Interviewer: The target is the molybdopterin synthase sulfur carrier subunit from Verrucomicrobiae: MPVIIRIPSSLRNLADARDNFLTEASTVGEALDCLLKDCPDLKPHLEDERGNLPPFINVFLNEEDIRFLDGKASQCQQGDEISIVAAIAGG

The starting binder is a nanobody: QVQLQESGGGLVQAGDSLRLSCAASGRTEYIHTMGWFRQAPGKEREFVAASGRRTTYADSVKGRFTISRNNAKNTVYLQMNSLKPEDTAVYYCVALKRWRDEDTGDYVAQDYWGQGTQVTVSS

The two are predicted to dock like this:
Amino acid sequence: MPVIIRIPSSLRNLADARDNFLTEASTVGEALDCLLKDCPDLKPHLEDERGNLPPFINVFLNEEDIRFLDGKASQCQQGDEISIVAAIAGG
Amino acid sequence: QVQLQESGGGLVQAGDSLRLSCAASGRTEYIHTMGWFRQAPGKEREFVAASGRRTTYADSVKGRFTISRNNAKNTVYLQMNSLKPEDTAVYYCVALKRWRDEDTGDYVAQDYWGQGTQVTVSS
């Protein structure tokens, strides 16, 4: 019962064509760090130079944008789903 | 496209209350979350409150601020009680759309932001 990261189709080639990455983590940030350790080519897509999420993605924890939770410090439990979502610049 | 119109800002004294409103118009289907961020001079914009699948608050405003939403009017409200000088900021309304792309099966998200309303709390 790990934490599940859903990888969008545009990034799957940098994750060995996987649509899911499973890891043990207690926070969203820890889970993403595990993913980046396994798939380092994802790093420029998931982090800016300050280690923050870049503006062209949003991250959801069980269908809630983590910006409306505790960001990368948001707590996760076994079976939780973290979704990496393409963000379109708003009007 | 979504347009957001904020109202309700102003100058008040510490301990006073204000109620902010934000009405969304235009293409409002698929709005997942509406909420508020704020930016004080010289600081980064910070989360305040959101009404989505859950209602959430920043720790600094819990117990003092209440968000509510009228979905029929696509309007979100922020009741701000027991205001402190530290609450002084421009308050921005945000609306987040989220939908599933039928071709790829991926979720896509898009933010819309208001122009902001100034709240000033004097001591």
């Amino acid at each position: 019962m790990p934490v599940i990261i859903r990888i969008p189709s545009s990034l799957r080639n940098l994750a060995d064509a996987r649509d899911n990455f499973l890891t043990e983590a207690s926070t969203v940030g820890e889970a993403l760090d595990c993913l980046l350790k396994d798939c380092p080519d994802l790093k420029p897509h998931l982090e800016d130079e300050r280690g923050n999420l870049p503006p062209f993605i949003n991250v959801f924890l069980n269908e809630e944008d983590i910006r409306f939770l505790d960001g990368k410090a948001s707590q996760c439990q076994q079976g939780d789903e973290i979704s990496i979502v393409a963000a379109i610049a708003g009007g | 496209q979504v347009q957001l119109q904020e109202s309700g800002g102003g100058l008040v004294q510490a301990g006073d209350s204000l109620r902010l409103s934000c009405a969304a118009s235009g293409r409002t289907e698929y709005i997942h979350t509406m909420g508020w961020f704020r930016q004080a001079p010289g600081k980064e914009r910070e989360f305040v409150a959101a009404s989505g699948r859950r209602t959430t608050y920043a720790d600094s405003v819990k117990g003092r601020f209440t968000i509510s939403r009228n979905n029929a009017k696509n309007t979100v409200y922020l009741q701000m009680n027991s205001l402190k000088p530290e609450d002084t900021a421009v308050y921005y309304c945000v609306a987040l759309k989220r939908w599933r792309d039928e071709d790829t099966g991926d979720y896509v998200a898009q933010d819309y932001w208001g122009q902001g309303t100034q709240v000033t709390v004097s001591s």

Numbering residues sequentially along each chain, how does it sit?

Designer: All structures and binding outcomes here are computed, not measured. The binder's CDR3 runs along the target's tail, pairing backbones with A86 and I88, and also reaches target S9, F60 and R67. CDR2 meets target E63 and E64, while binder T33, F37, F47, A50 and L96 surround target F68.

Interviewer: Each round builds on the best so far, the working design. What does T56->Y do in CDR2, where threonine hydrogen-bonds to the backbone of target F68?

Designer: The modelled interface deteriorates. Tyrosine rests against target F68 and L69, but that bond disappears, as do backbone bonds from binder R53 and R54 to target E64. The ring may displace the loop.

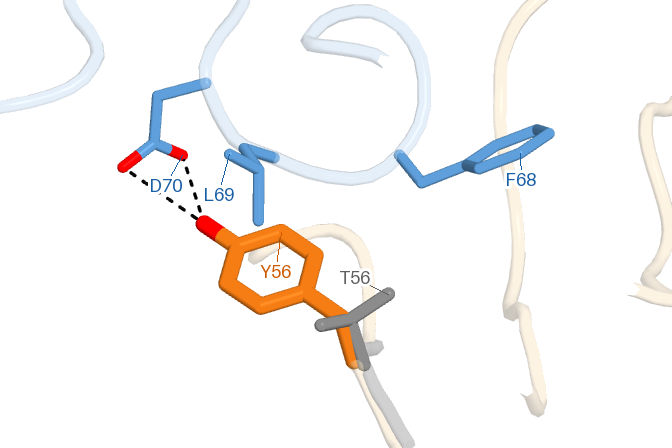
T56->Y beside target F68, L69 and D70, with the old side chain gray, the new one orange and target residues blue. Dashes in these pictures mark polar contacts in a single prediction; some don't hold up in repeat predictions, and the text doesn't count them.

Interviewer: In CDR3, Q110 lies against target I88 and G90 and hydrogen-bonds to A89's backbone. What about Q110->L?

Designer: That makes the modelled interface deteriorate. Leucine touches all of those residues, but cannot replace the amide's hydrogen bond, which probably matters along such exposed backbone.

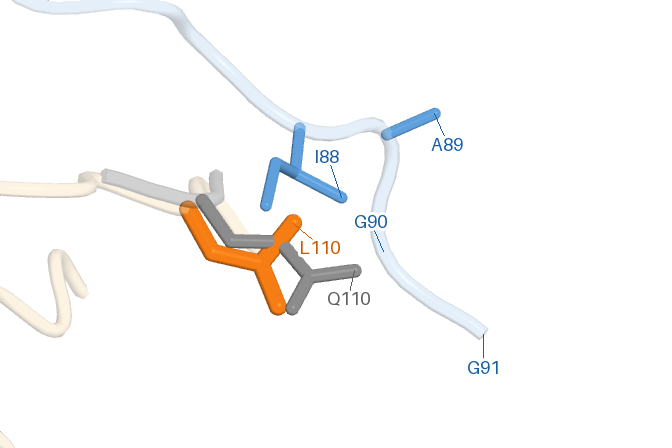
Q110->L near target I88, A89, G90 and G91.

Interviewer: And T33->S with D111->N? CDR1's T33 touches target F68, and CDR3's D111 forms a salt bridge with target R67.

Designer: Together they cause the modelled interface to deteriorate. Serine still meets F68, and asparagine hydrogen-bonds to target N58 and R67, but the salt bridge goes, along with binder L96's contact with F68. Either substitution could be responsible.

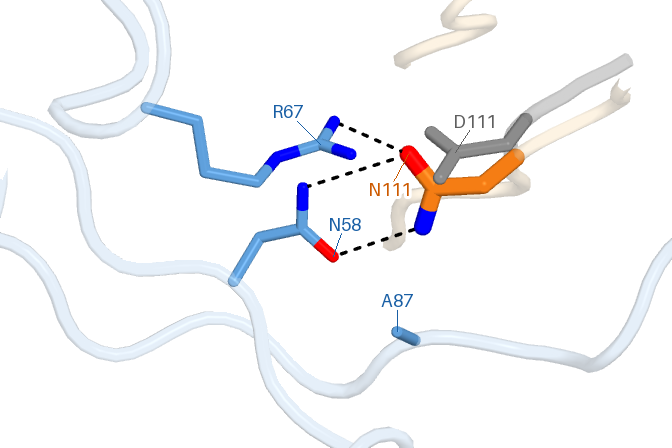
D111->N near target N58, R67 and A87.

Interviewer: Suppose D111->L, again at the R67 contact, accompanies D106->G. Binder D106 touches target P8, hydrogen-bonds to S9 and pairs with R12.

Designer: The modelled interface deteriorates sharply, and no reliable binding arrangement emerges. Removing both carboxylates may loosen CDR3 at separate points, though their effects cannot be separated.

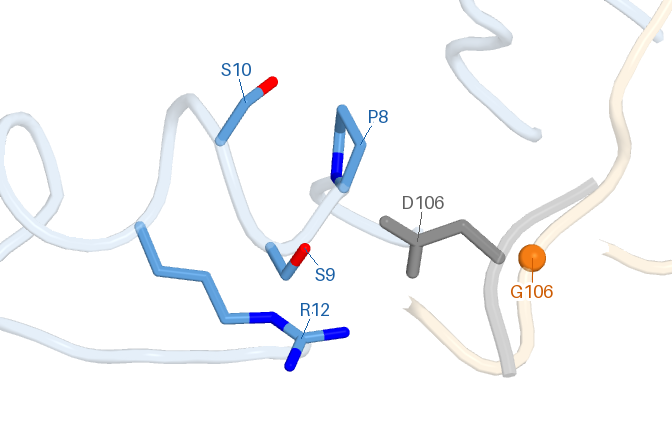
D106->G laid onto the earlier design's pose, near target P8, S9, S10 and R12.

Interviewer: CDR3's R98 leans on target F60 and E63. How does R98->N fare?

Designer: Here the modelled interface deteriorates greatly. Asparagine keeps only F60, and despite new contacts elsewhere, binder H32 loses target E63 and binder W99 loses I88. A short polar amide is probably a poor neighbor for the aromatic ring.

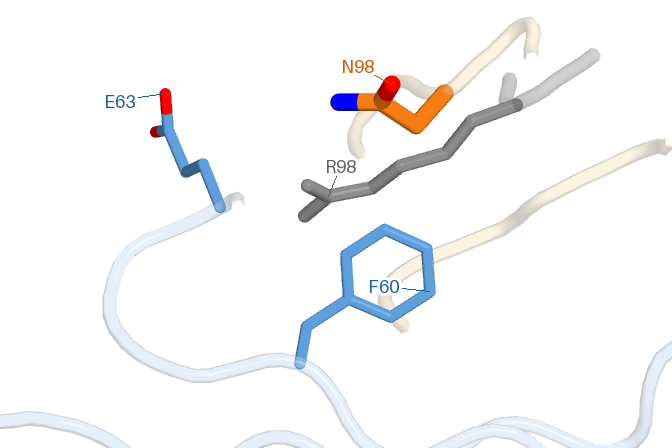
R98->N beside target F60 and E63.

Interviewer: Binder A109 touches target F60 and pairs backbones with A86 and I88. What follows from A109->S?

Designer: The modelled interface improves, so S109 enters the working design. Serine keeps those contacts and adds hydrogen bonds to target N58 and A86's backbone. Its small hydroxyl seems to satisfy nearby polar groups without crowding, although binder D106 loses its salt bridge to R12.

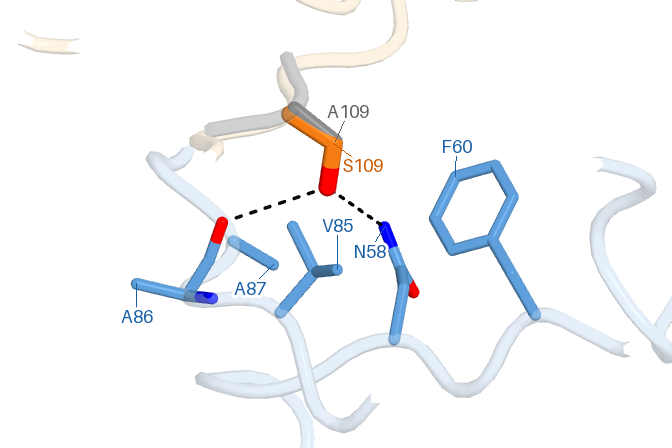
A109->S among target N58, F60, V85, A86 and A87.

Interviewer: With that serine present, what does D111->N alone do at the salt bridge to target R67?

Designer: The modelled interface deteriorates severely, leaving no trustworthy placement. Asparagine is nearly aspartate's size, which points to the missing charge. Why the earlier variant containing it suffers less is unclear.

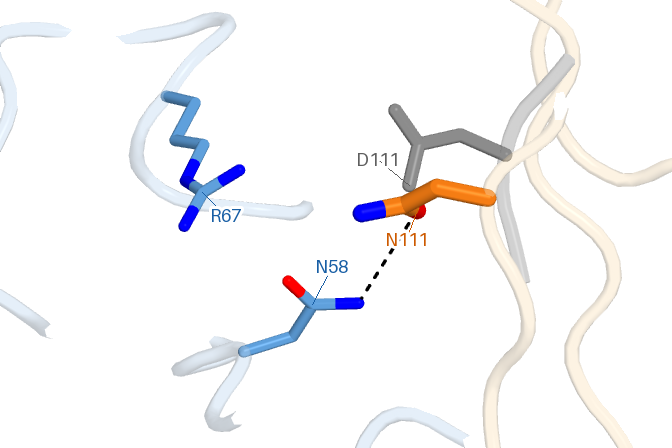
D111->N near target N58 and R67.

Interviewer: CDR2's R53 forms a salt bridge with target E63 and a backbone bond to E64. What about R53->K?

Designer: The modelled interface holds about level, and arginine stays. Lysine touches E64 and keeps the backbone bond without the salt bridge, suggesting that this particular ion pair is dispensable.

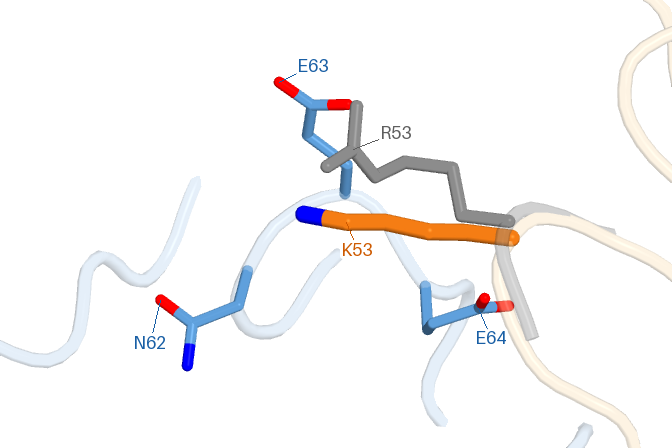
R53->K near target N62, E63 and E64.

Interviewer: And D111->E, lengthening the binder's partner for target R67?

Designer: It leaves the modelled interface deteriorated. Glutamate retains the salt bridge and gains a backbone bond to target G90, so the contacts don't explain the decline. Aspartate's shorter reach may simply fit better.

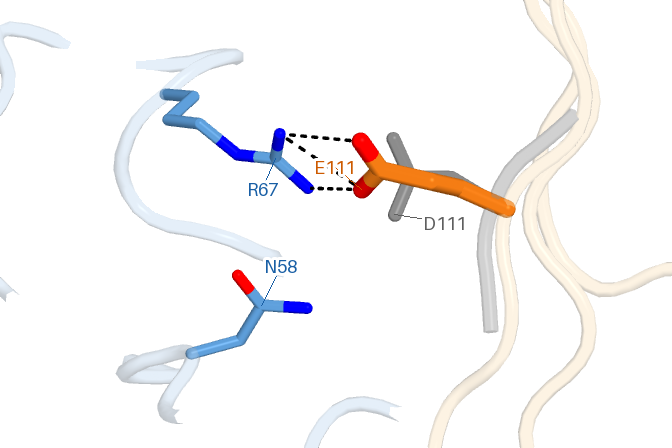
D111->E near target N58 and R67.

Interviewer: In the working design, binder R98 now touches just target F60. What does R98->V bring?

Designer: With valine the modelled interface improves, and the substitution is kept. It touches F60 too, with no added contacts. A compact hydrophobic group plausibly suits that ring better than flexible arginine or polar asparagine.

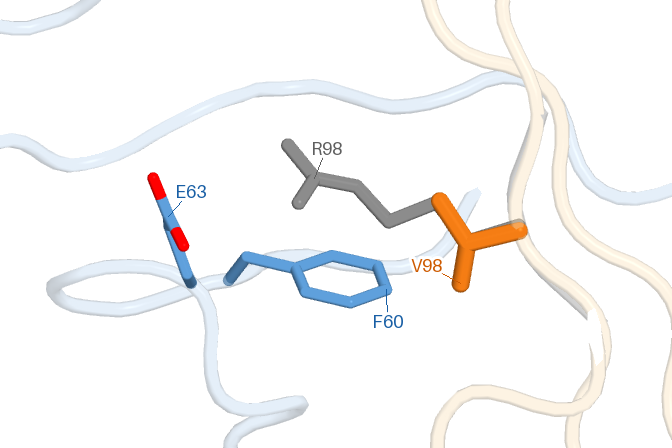
R98->V beside target F60 and E63.

Interviewer: CDR2's R54 bonds through its backbone to target E64. How does R54->N compare?

Designer: The modelled interface is essentially unchanged, so R54 remains. Asparagine preserves that bond and adds a side-chain hydrogen bond to E64, apparently for little net gain.

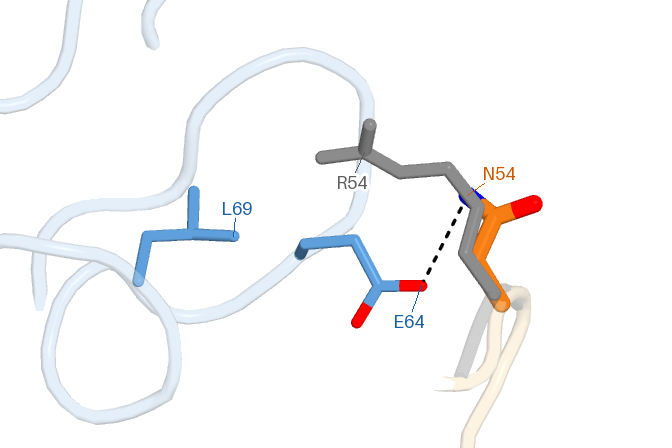
R54->N near target E64 and L69.

Interviewer: What about T55->L in CDR2 with R100->Y in CDR3, where neither original residue consistently touches the target?

Designer: The modelled interface improves, and both are carried forward. Neither new residue makes a lasting contact. Elsewhere, binder T104 and D106 gain hydrogen bonds to target S9 and S10 respectively, while binder Y107 leaves V85 and S109 leaves F60. The effect may be indirect, through loop shape, and neither substitution can be credited alone.

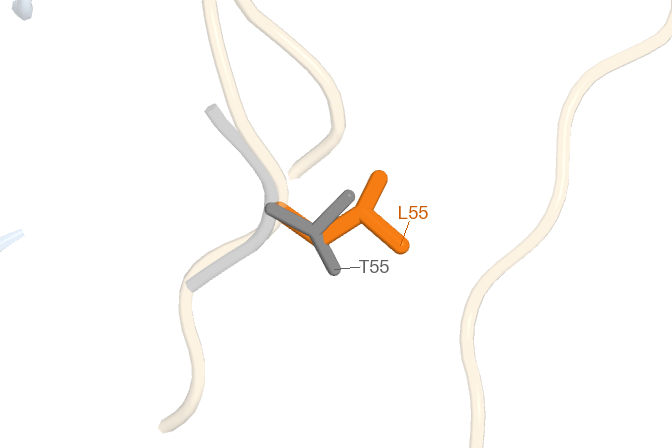
T55->L, with no target residue close enough to be drawn.

Interviewer: Binder A50 sits against target F68, and V98 against F60. What happens with A50->F and V98->F?

Designer: The modelled interface deteriorates drastically, with no dependable pose. Either added ring could crowd the target phenylalanine it faces, but the pair doesn't reveal which.

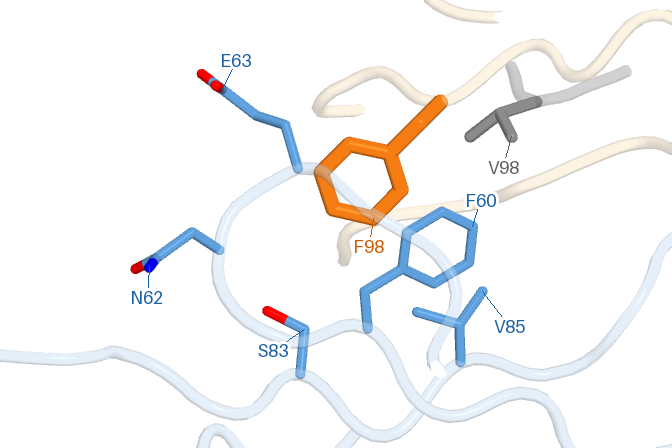
V98->F near target F60, N62, E63, S83 and V85.

Interviewer: Consider R54->Y with S109->I. Binder R54 has its backbone bond to target E64, and S109 hydrogen-bonds to N58, A86 and I88.

Designer: This pair makes the modelled interface deteriorate markedly. Tyrosine only grazes E64. Isoleucine keeps the backbone pairing and touches target N58, F60 and A87, but the hydroxyl's bonds vanish, and binder L96 loses F60 and D65. Bulk at either position may push the surfaces apart.

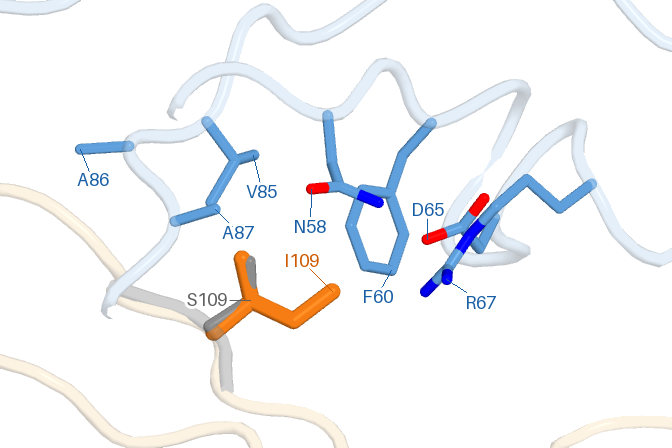
S109->I among target N58, F60, D65, R67, V85, A86 and A87.

Interviewer: CDR3's L96 nestles against target F60, D65 and F68. And L96->T?

Designer: The modelled interface deteriorates. Threonine merely brushes target R67 and F68, and binder F37 loses contact with R67. The smaller, more polar residue probably underfills the space between the target's rings.

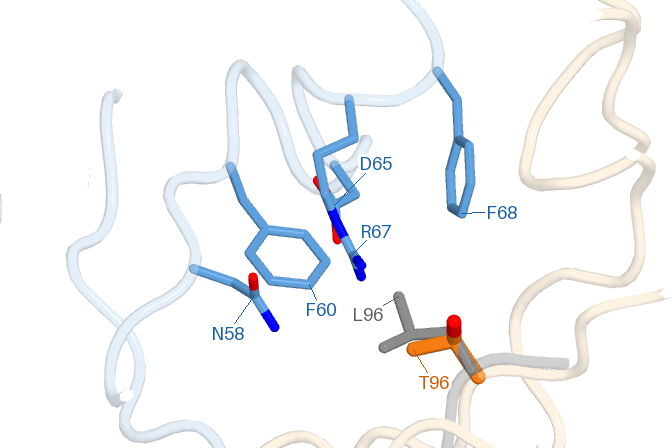
L96->T among target N58, F60, D65, R67 and F68.

Interviewer: What of G105->D with S109->T? Binder G105 skims target S9, while S109 bonds to N58, A86 and I88.

Designer: There is no appreciable change in the modelled interface, and neither is adopted. Aspartate likewise skims S9. Threonine keeps the N58 bond and backbone pairing and touches target F60 and V85, but the side-chain bond to A86 goes, and binder D106 loses P8 and S10. Gains and losses may cancel.

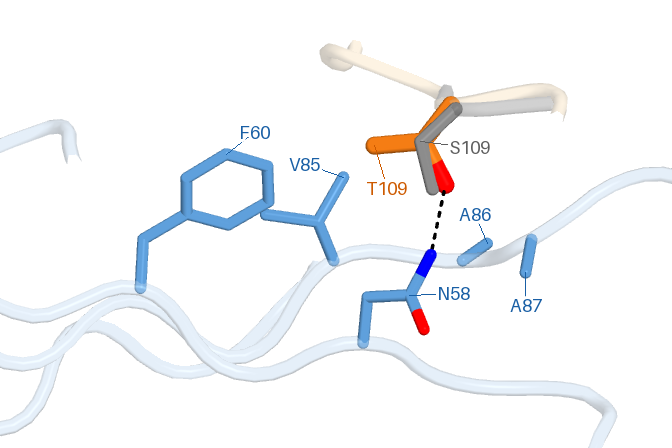
S109->T among target N58, F60, V85, A86 and A87.

Interviewer: Which design comes out best?

Designer: The one carrying T55->L, R98->V, R100->Y and A109->S, whose modelled interface improves greatly over the start and is confidently predicted: QVQLQESGGGLVQAGDSLRLSCAASGRTEYIHTMGWFRQAPGKEREFVAASGRRLTYADSVKGRFTISRNNAKNTVYLQMNSLKPEDTAVYYCVALKVWYDEDTGDYVSQDYWGQGTQVTVSS

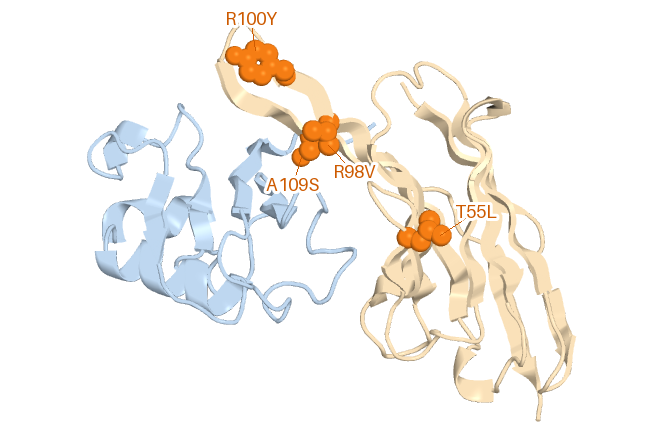
The final complex, with the target pale blue, the binder pale orange and side chains that differ from the start as orange spheres.

Interviewer: So what does this target want from a binder?

Designer: The predictions favor hydrophobic cover for target F60 and F68, with leucine at binder 96 and compact valine at 98. Along the target's tail, they favor backbone pairing, a small hydroxyl residue at binder 109 facing N58, and glutamine at 110 for A89's backbone. Target R67 is best met by aspartate at 111. Binder T56 is worth keeping for its bond to F68, and probably D106 for the S9 loop, while 53 and 54 tolerate lysine and asparagine with their backbone bonds to E64 intact.

They disfavor neutralizing or lengthening D111, asparagine at 98, shrinking L96, and trading the hydrogen bonds at 56 or 110 for packing. Added bulk at 50 and 98, or at 54 and 109, also looks harmful, though that evidence comes only from paired substitutions.